The starting design was a nanobody that sat across a helical face of its target, a DUF2007 domain-containing protein from Cytophagales, and reached the target's C-terminal tail.

Target sequence: MKGWAPVYKTDLLYRAEIVKAVLQDNDIAAVVVDKRDSNYQIGHYEVHVAADDVLKAIKLIQDDISFE

Starting nanobody: QVQLVESGGGLVQPGGSLRLSCAASGFTFRKYVMNWVRQPPGKGLEWVSGITGKTGVKTYADSVEGRFTIIRDNDKKMVYLQMTSLKTEDTAVYYCAKDSGSDDSGGNIAKALESEGQGTQVTVSS

Predicted starting complex, target first:
């Protein structure tokens, strides 16, 4: 998506969904992007936000979520 | 040391309700994401629900959304799972877990979750 950037990456879908929920609870539009190709079993999930929200999202993830 | 003690499981009929409890100690409870996971008979671990520490944001697996509610009480260091409209496929041992924070699990949920509670058995049978 134009104007969107990844702020979180994980192998575990549930963690990506939690991150998305936290960002949305703070009025940041967020989407989970499945980076796994259908032909491969290896991959990850990313959470993307609008470019203007990247710094706020990164800080929120660091401060409110103990995923590290 | 981290300690998690689950309780509240039992035998119920389909459509019934149960409330699971988890007593936590040995870490700054209010700081961490807490999760419920379950292991159905003969199957691997399945993530059920999570709740963030500071703001209490709740998240659910699709299979339980609308039926289960996760609740935390930071003063008592407790996590609860209120289960309603129970189905036979909800039969499992349920575990409370502190999220380890590692994002290099290779997709292995057991590796991502810290702590070894004994779990509490939920059996949904007519």
């Amino acid at each position: 998506m134009k104007g969107w950037a990844p702020v979180y990456k994980t192998d575990l879908l549930y963690r990506a969904e939690i991150v998305k929920a936290v960002l949305q609870d703070n009025d940041i539009a967020a989407v989970v992007v499945d980076k796994r190709d259908s032909n491969y079993q290896i991959g990850h999930y990313e959470v993307h936000v609008a470019a203007d929200d990247v710094l706020k999202a990164i800080k929120l993830i660091q401060d409110d979520i103990s995923f590290e | 040391q981290v300690q998690l003690v689950e309780s509240g499981g039992g035998l119920v009929q389909p459509g019934g309700s149960l409330r699971l409890s988890c007593a936590a100690s040995g870490f700054t409870f209010r700081k961490y994401v807490m999760n419920w996971v379950r292991q159905p008979p003969g199957k691997g671990l399945e993530w059920v629900s999570g709740i963030t520490g500071k703001t209490g944001v709740k998240t659910y697996a699709d299979s339980v959304e609308g039926r289960f509610t996760i609740i935390r009480d930071n003063d008592k260091k407790m996590v609860y799972l209120q289960m309603t409209s129970l189905k036979t496929e909800d039969t499992a041992v349920y575990y409370c877990a502190k999220d380890s924070g590692s994002d290099d699990s290779g997709g292995n949920i057991a590796k991502a979750l810290e702590s070894e509670g004994q779990g509490t058995q939920v059996t949904v049978s007519s």

Residues are numbered sequentially along each chain, not by an antibody scheme. All structures and binding effects described here were computed, and none was measured.

The binder's W47 and I109 lay against target Y14, while its T59 and V57 covered the helical stretch from target E17 to D25. Binder D99, in CDR3, hydrogen-bonded to target Y14, formed a salt bridge with R15 and, along with binder V33, touched F67 in the tail.

The first design combined S102R and D103S, and predicted affinity rose. Binder R102 kept the serine's backbone hydrogen bond to target R15, and position 103 stayed peripheral. Elsewhere, binder V33 gained a backbone bond to target S66, W47 reached target I18 and S105 bonded to target D11, though A112 lost its bond to R15. A less negative loop may have suited the nearby D11, but neither mutation was isolated. This design became the reference, the best so far and the base for further mutations.

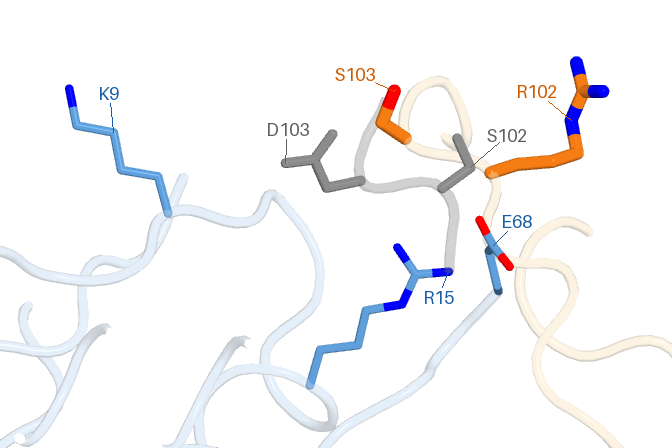
S102R and D103S near target K9, R15 and E68, with old side chains gray, new ones orange and target residues blue. Each close-up shows one of several predicted models, with close polar atoms joined by dashes; the text follows the consensus of the predictions, so the two can differ.

K31A with S103K was predicted to be tolerated, with no clear gain. Before and after, binder position 31 only grazed the target's tail and position 103 only grazed target D11 and R15, so probably little was at stake. The reference stayed as it was.

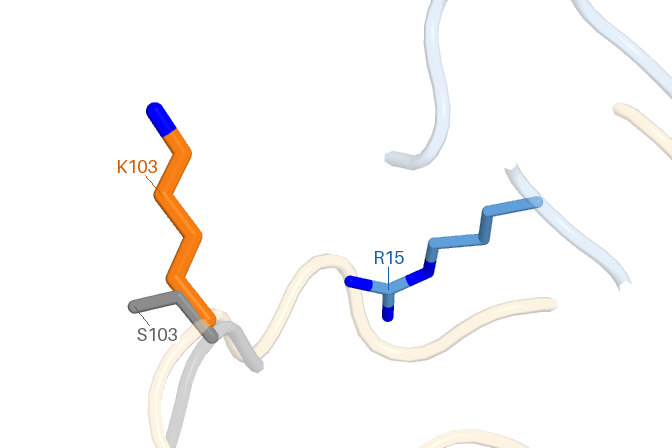
S103K beside target R15.

Y32E was predicted to be advantageous. The tyrosine had simply rested against target E68. The glutamate kept that contact and added hydrogen bonds to target S66 and the E68 backbone, while binder G101 lost a backbone bond to target F67. Either the new bonds or the removal of a bulky ring beside the tail could have helped. E32 was carried forward.

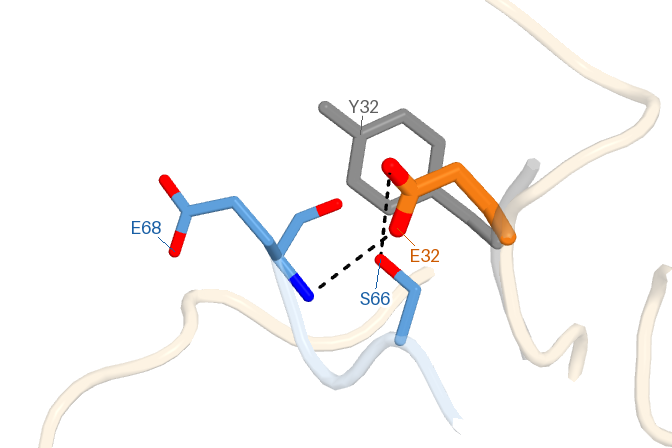
Y32E with target S66 and E68.

With D99Q, predicted affinity fell sharply. The aspartate had tied together target Y14, R15 and F67, and the variant could not be placed reliably on the target. Glutamine is longer and uncharged, so it probably gave up both the salt bridge and the geometry of that junction. D99 was retained.

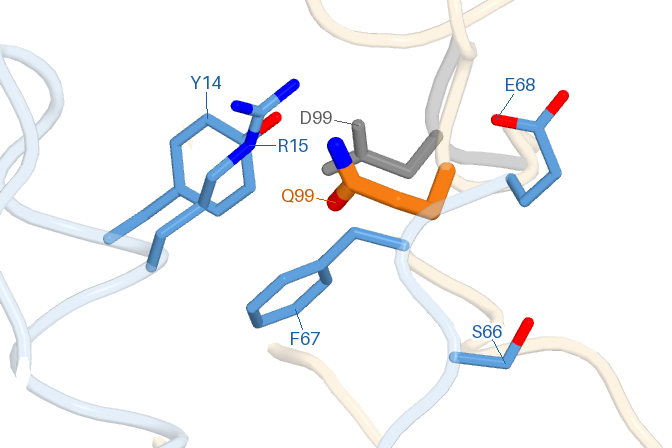
D99Q laid onto the earlier design's pose, with target Y14, R15, S66, F67 and E68.

K98Y was predicted to be damaging and was dropped. The lysine had donated a hydrogen bond to the backbone of target E68, whereas the tyrosine made no consistent contact. Binder E32 also lost both its bonds to the tail, suggesting that the flexible, positive lysine helped organize this acidic corner.

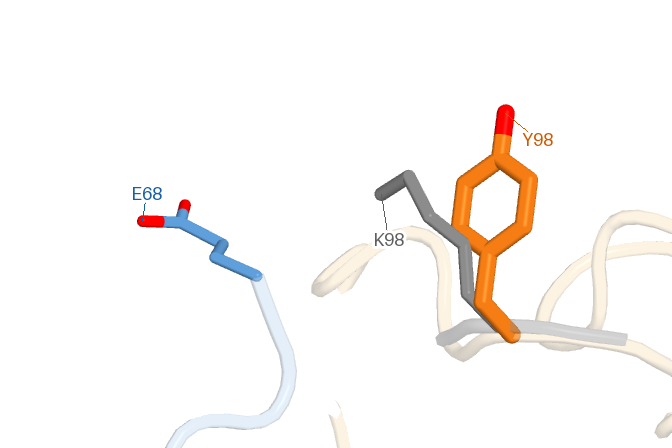
K98Y next to target E68.

Pairing T52M with V57K brought a large fall in predicted affinity, and neither was kept. Binder T52 had lightly touched target I18, V22 and D64, and V57 had lain on target A21, V22 and D25. Two longer side chains may have crowded the helix, but without a trustworthy pose their contacts could not be read.

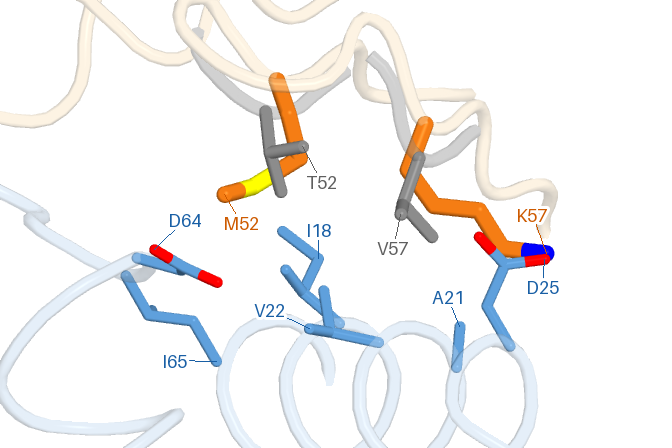
T52M and V57K with target I18, A21, V22, D25, D64 and I65.

The design carrying G107L and L113Q was predicted to bind far more weakly than the reference. Binder G107's backbone bond to target D11 gave way to glancing contacts, and E32 lost its hold on the tail. Q113 still lay against target Y14 and even hydrogen-bonded to it, and G101 regained its bond to target F67. Losing glycine's flexibility, leucine's hydrophobic surface or both may have outweighed those bonds. Both mutations were discarded.

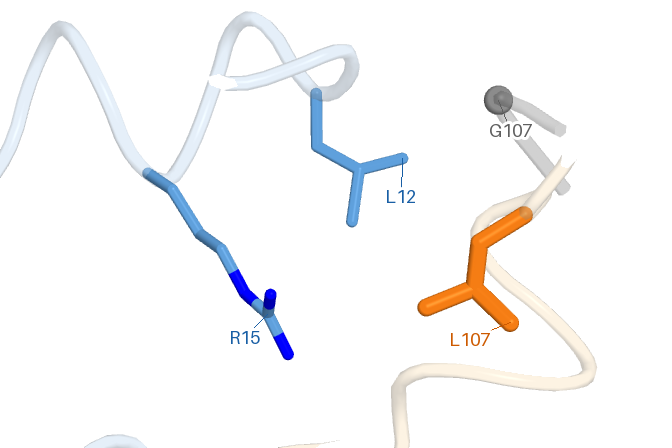
G107L with target L12 and R15, the old binder laid onto the new pose.

V57K alone lowered predicted affinity, so the valine stayed. The lysine kept contact with target A21, V22 and D25 and added a salt bridge to D25, but binder T59 came off target A21. An exposed salt bridge often gains little over solvation, and compact valine probably fitted the helix better. The milder loss here suggested that T52M had added to the earlier damage.

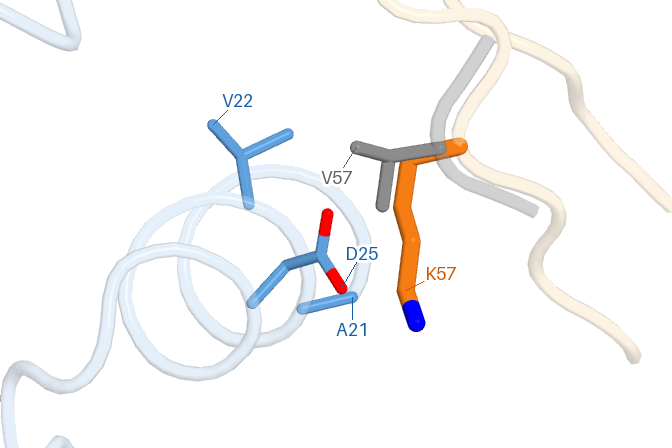
V57K against target A21, V22 and D25.

E32I left predicted affinity essentially unchanged. Isoleucine still rested on target E68, but the hydrogen bonds from binder positions 32 and 98 to the tail disappeared, while G101 recovered its backbone bond to target F67. The glutamate's bonds therefore looked replaceable, and its advantage over tyrosine may have been partly one of size. The reference kept E32.

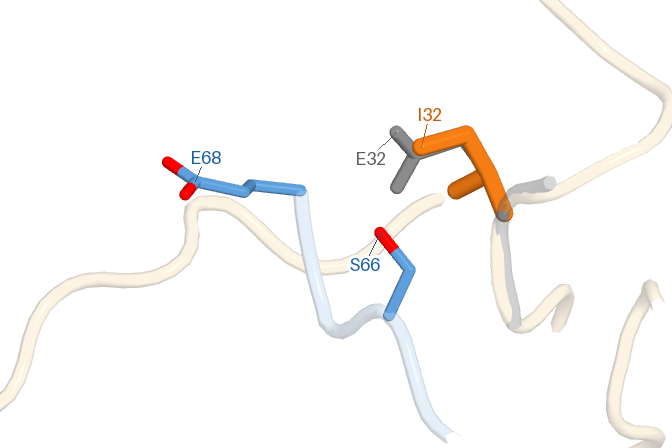
E32I with target S66 and E68.

L113V was predicted to be severely damaging. Leucine had pressed against target Y14, which the shorter valine hardly reached, and binder E32 lost its contacts with target E68. Since both side chains are hydrophobic, reach and shape seemed to be what mattered beside this ring. L113 remained.

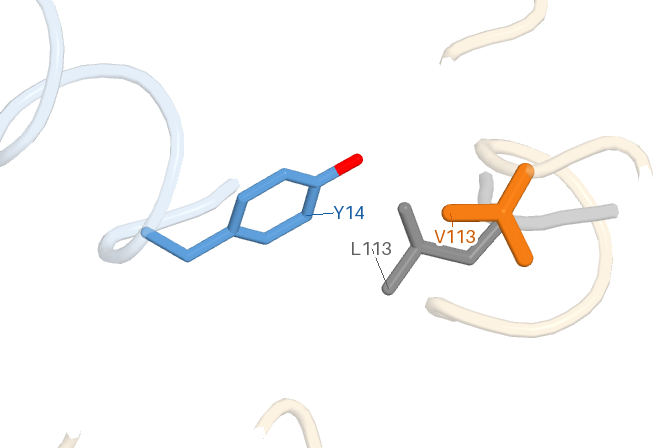
L113V beside target Y14.

When E32Y was combined with A112G, predicted affinity fell, and the reference stood. Restoring tyrosine removed the tail hydrogen bonds of binder positions 32 and 98, though G101 again bonded to target F67. Glycine at 112 traded alanine's packing against target L12 and Y14 for a backbone bond to Y14. The reversion undid an earlier gain and might have explained the loss alone, leaving the effect of A112G uncertain.

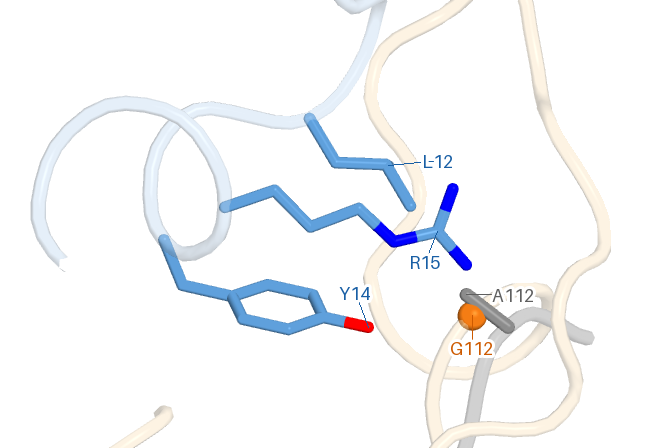
A112G with target L12, Y14 and R15.

V57K together with G106R caused a steep drop in predicted affinity and was not adopted. Binder K57 again bridged to target D25 while T59 lost target A21, and R106 preserved the glycine's backbone bond to target D11. The loss exceeded that of V57K alone, which implicated the arginine in this background, although the contacts did not show why.

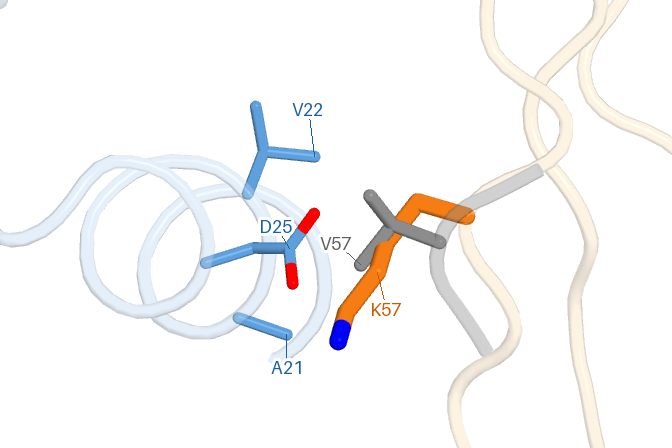
V57K, from the design with G106R, against target A21, V22 and D25.

V33W and S100K were jointly predicted to be highly damaging. Binder V33 had fitted against target F67 and paired its backbone with S66, whereas S100 had only brushed target R15 and E68. No dependable pose emerged for the variant. Tryptophan may have been too large for the valine's place, but the lysine could also have contributed, and both were left behind.

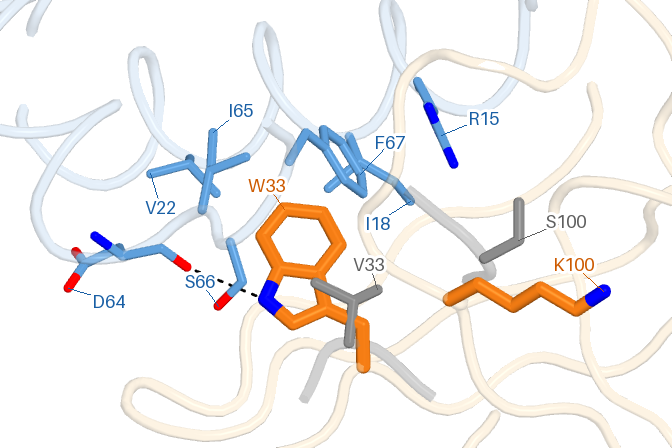
V33W and S100K with target R15, I18, V22, D64, I65, S66 and F67.

For D99Y with G101D, predicted affinity fell far below the reference, which was retained. The binding arrangement became uncertain. Tyrosine could not reproduce the aspartate's salt bridge to target R15, and position 101, formerly skimming target R15, F67 and E68, acquired a side chain and a charge. The result agreed with D99Q, though it did not separate the two mutations.

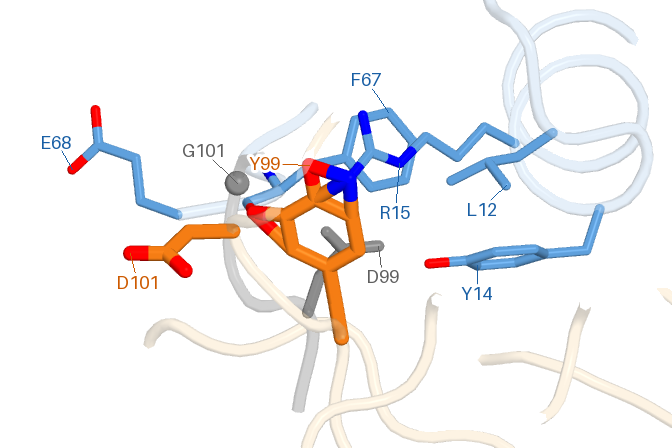
D99Y and G101D with target L12, Y14, R15, F67 and E68.

D104S plus G106S raised predicted affinity. Binder D104 had made no stable contact, and its replacement only brushed target D11 and L12. Positions 105 and 106 lost their hydrogen bonds to target D11, and E32 let go of target E68 while keeping S66. The contacts did not explain the gain, although removing a negative charge near D11 may have eased repulsion. This design became the reference.

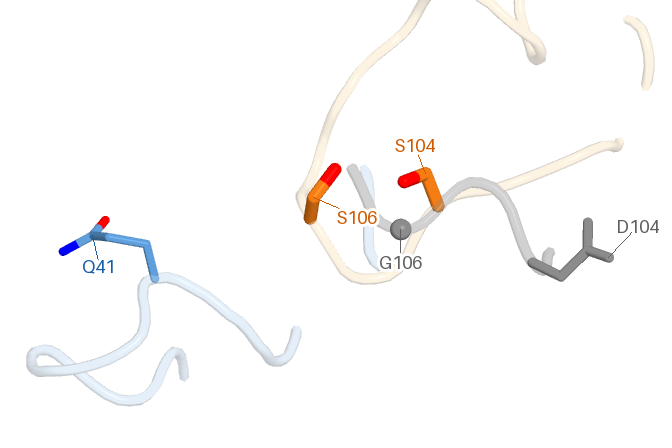
D104S and G106S with target Q41, the old binder laid onto the new pose.

Against that reference, E32T with S100K was predicted to be damaging. Threonine lost the bond to target S66 and found no stable contact, and K100 merely grazed target F67 and E68. Binder V33 lost its backbone bond to S66 and A112 came off target Y14, which new backbone bonds from binder G101 and S104 apparently did not offset. Neither mutation could be blamed alone, and neither was kept.

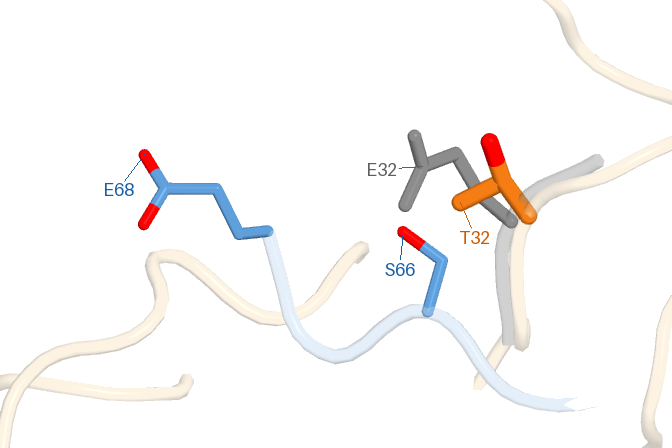
E32T with target S66 and E68.

The best design overall thus carried Y32E, S102R, D103S, D104S and G106S. It had a confidently modelled interface and was predicted to bind far better than the start.

Final nanobody: QVQLVESGGGLVQPGGSLRLSCAASGFTFRKEVMNWVRQPPGKGLEWVSGITGKTGVKTYADSVEGRFTIIRDNDKKMVYLQMTSLKTEDTAVYYCAKDSGRSSSSGNIAKALESEGQGTQVTVSS

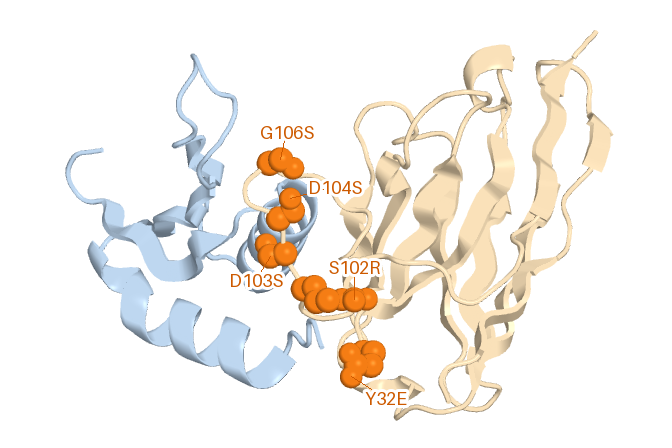
The final complex, with the target pale blue, the binder pale orange and side chains that differ from the start as orange spheres.

The predictions favored a binder that held the target's helical face and tail together. Central to this was a short, acidic side chain at binder position 99, meeting target Y14, R15 and F67. Around target Y14 they favored hydrophobic cover from binder W47, I109, A112 and L113, with leucine's full reach at 113. Compact binder V57 and T59 lay along the helix, while V33 and K98 secured the tail's backbone. Glutamate and isoleucine served about equally at binder position 32, and the stretch from 102 to 106 did better in designs that shed its aspartates, although those changes always came with another mutation.

The predictions argued against replacing binder D99, shortening L113, or placing tyrosine at 98 or lysine at 57. Larger residues at binder positions 33, 52, 106 and 107 also looked risky, on evidence from paired mutations only. An added hydrogen bond or salt bridge was a poor guide to predicted affinity when existing packing was lost along with it.